# Fitting a helical minibinder to a thioesterase sheet

How can a helix grip a protein surface where greasy side chains sit right beside polar and charged ones? Covering hydrocarbon is favorable, but covering a polar group strips away its water and calls for a replacement partner. That was the problem at this site, made mostly of beta strands, on a PaaI family thioesterase from Burkholderiaceae.

The target sequence was: MTTNLVTGSGADDEAWLSELLASIPFLSHLGVELVQCGGGEAVLRLDVQANHLNGCGVAHGGLLMTLLDSAMGLAARNPSPGISPGMATVQMSSQFIQGAAGRLVTNARVVYHSFALIFCEAAVVDDHANLCAQGIAAFKRLSIAPLKPAA

The starting minibinder, 91 residues long, was: GLTPEQEDFDEVLFNTPENHFRRFVRISQLIVQLYKAAFANAKTDEEKAKVIRLFKKEMKRLIVEYEALKAGKTPEEAQALADALSAKLPD

Folding the sequences together gives this model.
Amino acid sequence: MTTNLVTGSGADDEAWLSELLASIPFLSHLGVELVQCGGGEAVLRLDVQANHLNGCGVAHGGLLMTLLDSAMGLAARNPSPGISPGMATVQMSSQFIQGAAGRLVTNARVVYHSFALIFCEAAVVDDHANLCAQGIAAFKRLSIAPLKPAA
Amino acid sequence: GLTPEQEDFDEVLFNTPENHFRRFVRISQLIVQLYKAAFANAKTDEEKAKVIRLFKKEMKRLIVEYEALKAGKTPEEAQALADALSAKLPD
């Protein structure tokens, strides 16, 4: 994957990625950007601002948990235009490796799935190639009717 | 976008050789925690028995997938083997 925004990778790209992000007010409120979503992957980007900081001057651990959970959830949802799959986080385990600041990129990928569960891994990396946080989570599919036209 | 260093690190995290065991351990831990909670919340002997059956089914599926990956199968092949075995198990 290049540093450019990926288009066409499993979805009609920029319009529907903007629509998807807009449907997640918490991420929009935090200033999170959705760089890529599709094929069981998701990439988020965030430029850390003053309102993201903890009392030690780095990104709050809760923010990092939000980035991990949101990226993994989007990877697990694997949404596409006209389909609105539901997905609920069942459990997440996170590790906070070091303080995070500057431009953060969160990459998530589906790494295993079973009967009712989808497992994802994610990492938060800064613009100096430092691993700031990582996590693994289990997600449960919710029963949601497709939005596609009836057959 | 992403810097070259950010892209390289992401690839190492998800594409590290022999990462299959690490994932197996971490996913196993999550499955154990989930089914332990389900068992504690089950109210009848029948519900408890169902939790144990589902736990065994989930673990068997994960083990088959892991052994296939360890034996050099692709992720797609490993998934197919796990799916085939799981279809033989009751819910």

Every structure and binding effect here was computed rather than measured, and any could be mistaken. Each design was made from the best one so far, which I'll call the template.

## L34M

With L34M, predicted binding stayed about level with the starting template. On the binder's second helix, leucine had rested against target V90 and Q91. Methionine kept V90 and exchanged Q91 for L117, apparently an even trade, and leucine stayed.

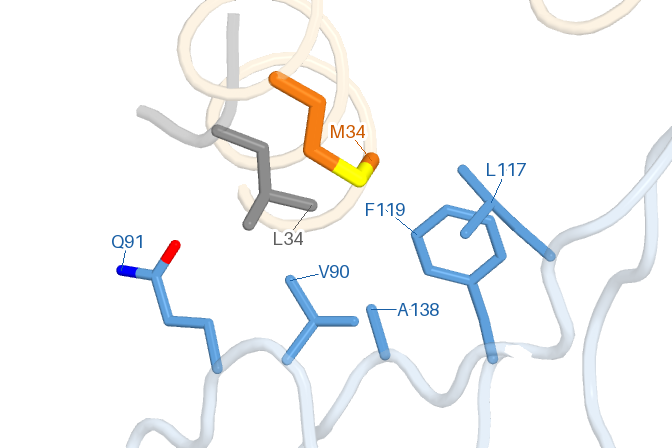
L34M is shown with the old side chain gray, the new one orange, and target residues including V90, Q91 and L117 blue. Here and below, any dashes link polar atoms that lie close in one sampled model; the discussion ignores those that don't recur across predictions.

## E58F

Following E58F, the binder was predicted to bind more weakly. This glutamate on the third helix had hydrogen-bonded to target S114, which a phenyl ring cannot do. The variant could not be placed reliably, so that explanation remained an inference.

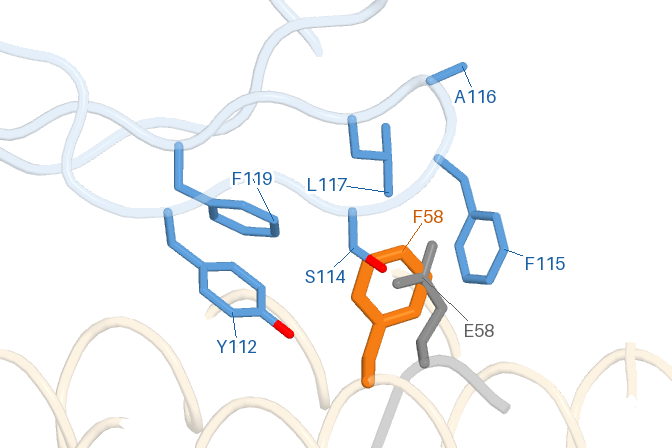
E58F is shown near target Y112, S114 and F115.

## L30D

The L30D substitution hurt predicted binding. From the second helix, leucine had nestled among target Q91, F119, I136 and A137. No dependable structure emerged for aspartate, but burying a charge in that largely nonpolar patch would probably be costly.

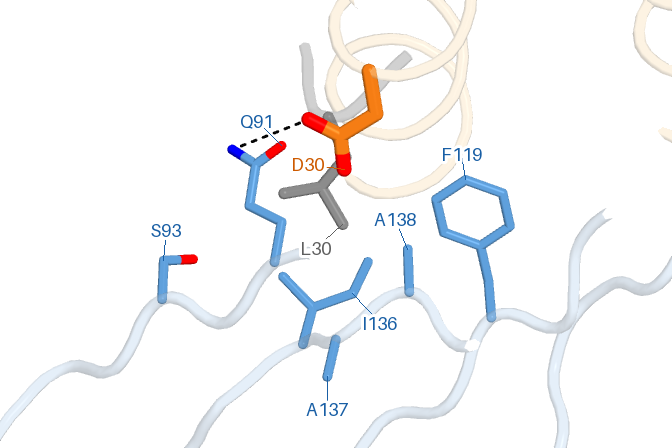
L30D appears with target Q91, F119, I136 and A137.

## R23F

With R23F, modelled binding deteriorated sharply. This second-helix arginine had lain against target V111 and formed a salt bridge with E121. Phenylalanine's placement was uncertain, but it had no charge to offer that glutamate, a plausible reason for so large a loss.

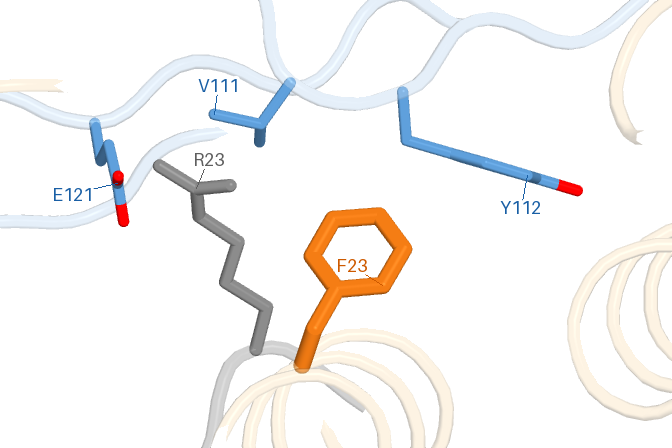
R23F appears beside target V111, Y112 and E121.

## D8V

Following D8V, the binder was expected to bind more strongly, and this design became the template. On the first helix, aspartate had made no lasting contact, whereas valine met target V125 and A129, probably a good nonpolar match.

The whole binder also shifted. Its E5 reached target V125, its F9 left target L131 for V105 and N107, and its F14 let go of target R109 and E121.

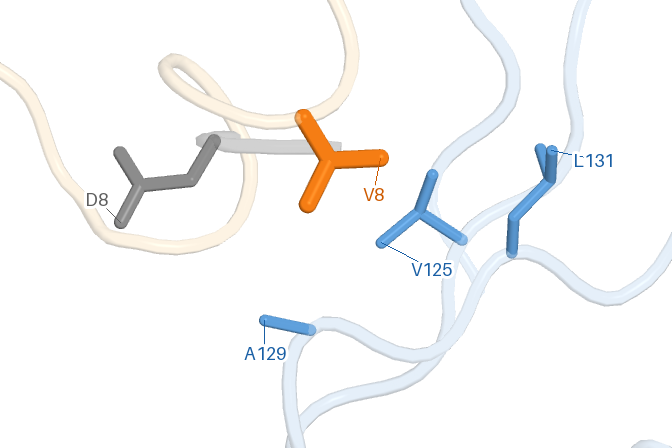
D8V is shown by target V125, A129 and L131, with the old binder laid onto the new pose.

## R26L

The R26L substitution was roughly neutral for predicted binding, and was set aside. In the shifted template, this second-helix arginine hydrogen-bonded to target S93 and leaned on I136. Leucine kept only I136, which binder I27 now touched too. The extra packing may have offset the missing bond.

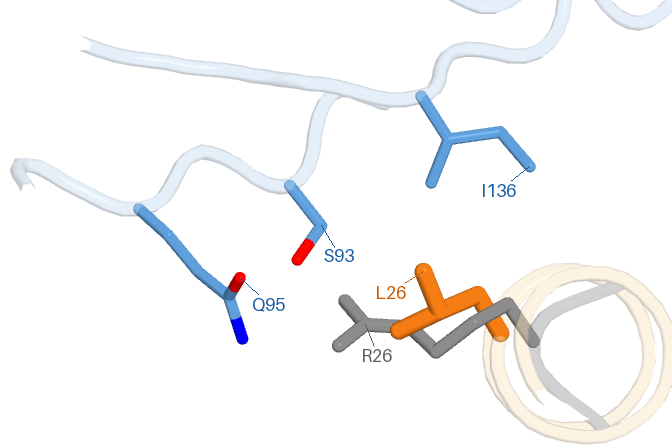
R26L appears with target S93, Q95 and I136.

## F9D

With F9D, computed binding fell below the template's. The ring had spread from the first helix across target V105, T106, N107, A123 and V125. Aspartate held none of these steadily, suggesting that a small, charged group could not cover this surface. Binder F14 regained target R109 and E121, evidently without making up the difference.

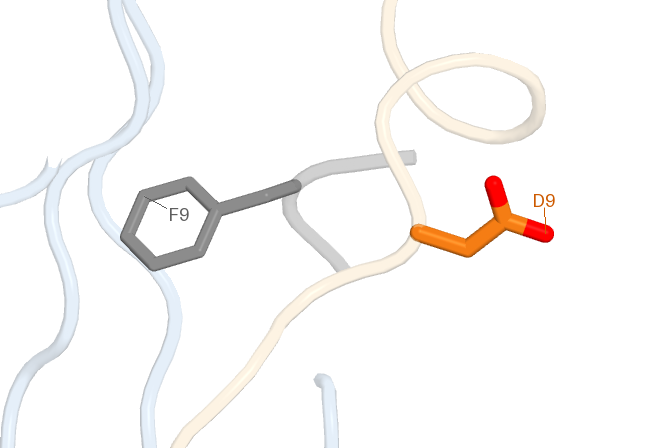
F9D is shown with the old binder superimposed on the new pose.

## I27Y

Following I27Y, the modelled binder held the target more weakly. On the second helix, tyrosine kept isoleucine's contacts with target Y112 and F119, added V111 and I136, and hydrogen-bonded to E121. So why the loss? Those contacts did not explain it, though binder F9 slid off target V105 and V125, hinting that the bulkier residue disturbed the fit.

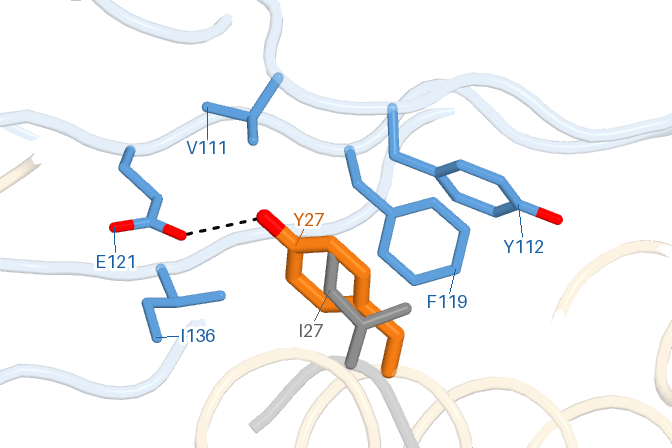
I27Y appears among target V111, Y112, F119, E121 and I136.

## N15H+L34A

The N15H+L34A pair hurt predicted binding. Binder N15, in a loop, had only grazed target R109, and histidine found no stable partner. Alanine at 34 merely brushed target V90 and L117, and binder Q79 lost its hydrogen bond to target H113. Thinner packing at 34 was a plausible cause, but neither substitution was tried alone.

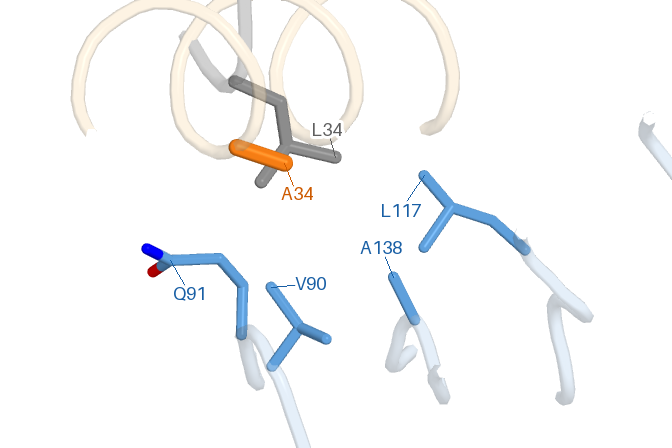
L34A is shown near target V90, Q91 and L117.

## F9L+L30E

With F9L+L30E, predicted binding deteriorated. Leucine at 9 retained only target A123 and V125 from the ring's broad footprint. Glutamate at 30 kept target Q91 and F119 but lost I136 and A137. Either loss of nonpolar coverage could have mattered, despite a new salt bridge from binder D10 to target R109.

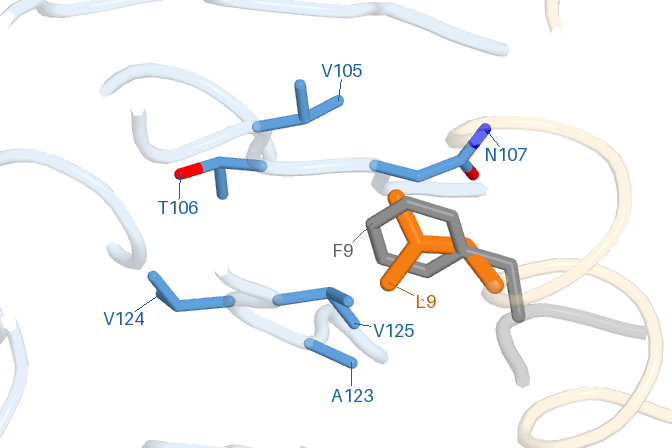
F9L appears with target V105, N107, A123 and V125.

## L34I

Following L34I, the binder was predicted to bind far more strongly, and this design became the template. Leucine had by now been touching only target V90, while isoleucine reached Q91 as well. Branching closer to the backbone may have fitted this strand more snugly than leucine or methionine did. Still, so modest a contact change hardly explained the size of the gain.

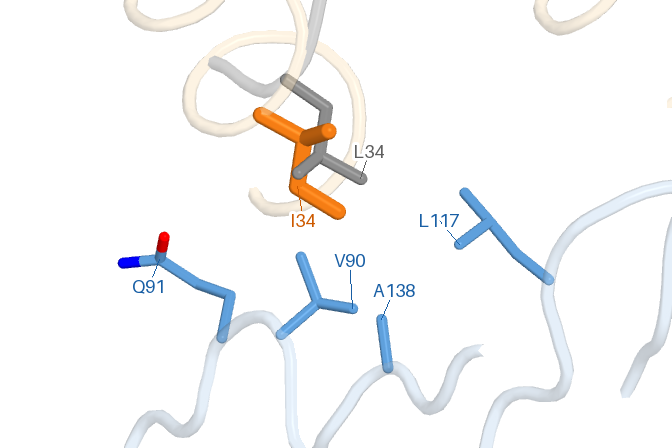
L34I is shown beside target V90, Q91 and L117.

## L13S+R61G

The L13S+R61G pair helped computed binding, and both substitutions were carried forward. On the first helix, serine replaced leucine's packing against target N107, E121 and A122 with a hydrogen bond to E121. On the third, glycine gave up arginine's contacts with target H113 and S114 but bonded to Y112 through its backbone. Binder F9 also moved from target V105 and V125 toward A108 and R109. Smaller side chains perhaps let the helices settle better, though the credit could not be divided.

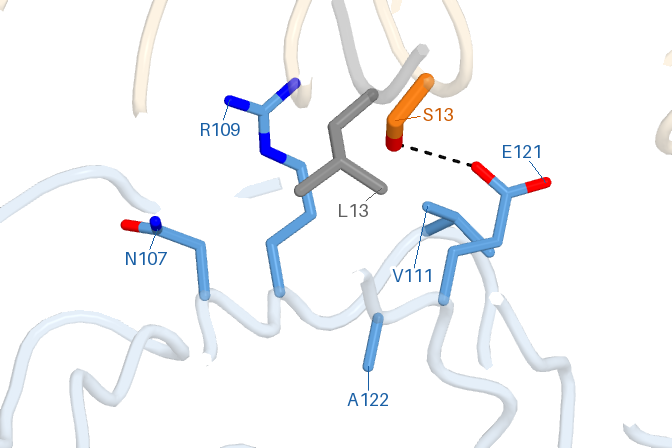
L13S appears with target N107, E121 and A122.

## D10N

With D10N, predicted binding persisted essentially unchanged, and the template was kept. The first-helix aspartate had formed a salt bridge with target R109, while asparagine made no regular contact. Perhaps that ion pair had barely repaid the cost of shedding water.

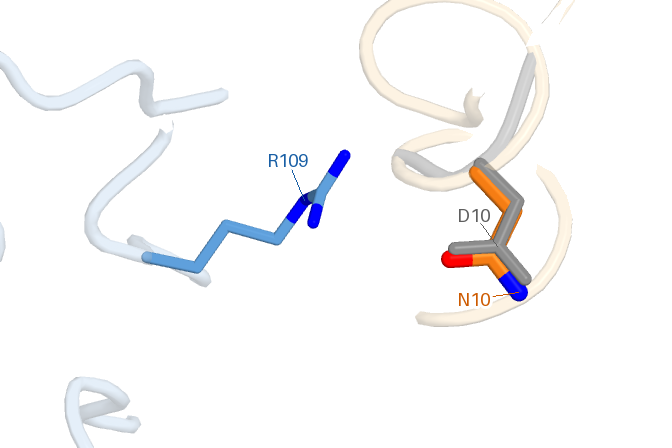
D10N is shown near target R109.

## R26L

Following R26L on this later template, the binder was expected to bind about as strongly as before, so arginine stayed. Both side chains rested on target I136. Binder R23 lost its hold on target V111 and E121, but new backbone hydrogen bonds, from binder V12 to target Q134 and binder F14 to target E121, may have compensated.

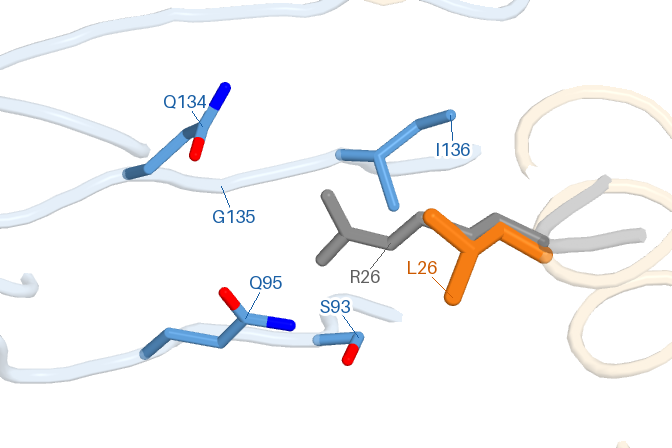
R26L appears with target S93, Q134 and I136.

## G61F+D91V

The G61F+D91V pair hurt modelled binding. Phenylalanine lay against target Y112, H113 and S114, without glycine's backbone hydrogen bond. Binder residue 91, at the chain's end, had no consistent contact in either form. Binder R23 again lost its salt bridge, but the preceding design had tolerated that. Crowding at 61 was therefore plausible, though never isolated.

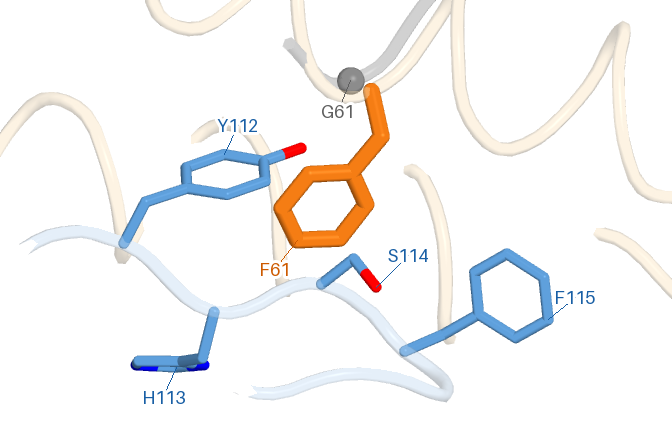
G61F is shown beside target Y112, H113 and S114.

## E65W

With E65W, computed binding held about steady, and the template stood. On the third helix, tryptophan touched target Y112 just as glutamate had. The larger ring found no additional partner, while binder F9, S13 and R23 lost some contact with target E121 at no evident net cost.

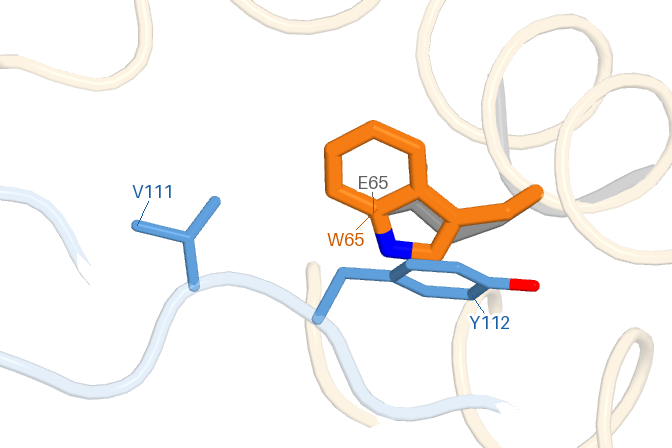
E65W appears near target V111 and Y112.

## E5Q+S86D

Following E5Q+S86D, predicted binding was about as strong as before, and neither substitution was retained. Glutamine on the first helix kept target V105 and V125 and hydrogen-bonded to the backbone of D126. Aspartate on the fourth bonded to the backbone of target F115, which serine had only skimmed. These bonds may simply have replaced bonds to water.

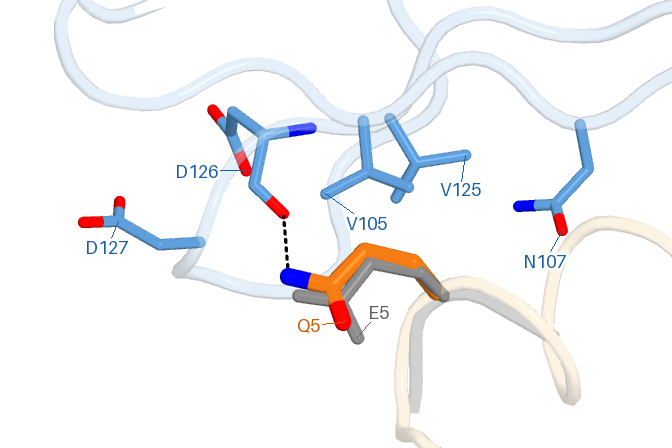
E5Q is shown with target V105, V125 and D126.

## V8A+K57T

The V8A+K57T pair hurt predicted binding. Valine had covered target V125, A129 and L131, and alanine no longer reached them reliably. On the third helix, threonine kept lysine's contact with target F115. That pointed toward position 8, consistent with D8V, although K57T could have contributed.

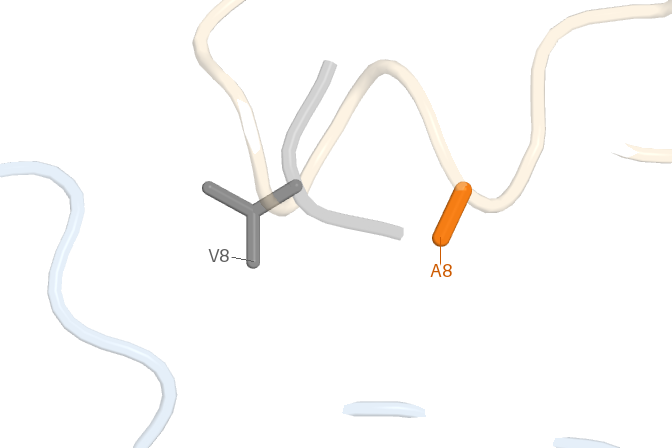
V8A is shown with the old binder overlaid on the new pose.

## D8V+L13S+L34I+R61G

The best design overall carried D8V+L13S+L34I+R61G. It was predicted to bind far better than the start, with a confidently modelled interface.

Its sequence was: GLTPEQEVFDEVSFNTPENHFRRFVRISQLIVQIYKAAFANAKTDEEKAKVIRLFKKEMKGLIVEYEALKAGKTPEEAQALADALSAKLPD

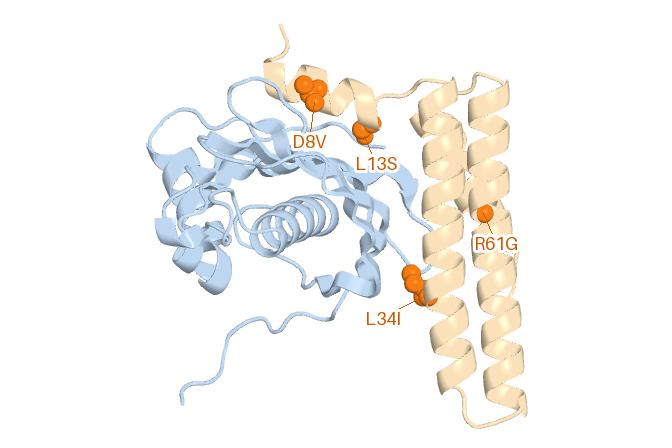
The final complex shows the target in pale blue, the binder in pale orange, and the substituted side chains as orange spheres.

So what did this target want? The predictions favored well-fitted nonpolar side chains over its strands. On the binder's first helix, that meant valine at 8 against target V125, A129 and L131, and a broad aromatic ring at 9. On the second, it meant isoleucine at 27 and leucine at 30 over target F119 and I136, and especially isoleucine at 34 against target V90 and Q91.

Among the polar contacts, they favored binder R23 facing target E121 and binder E58 bonding to target S114. Small residues at binder positions 13 and 61 were favored as a pair, while positions 5, 10, 26, 65 and 86 tolerated the substitutions tried.

The predictions argued against aspartate at binder positions 8, 9 or 30, and against the aromatic replacements tried at 23, 27 and 58. Extra contacts alone did not ensure a predicted gain, and what seemed to count was matching each patch in both shape and polarity.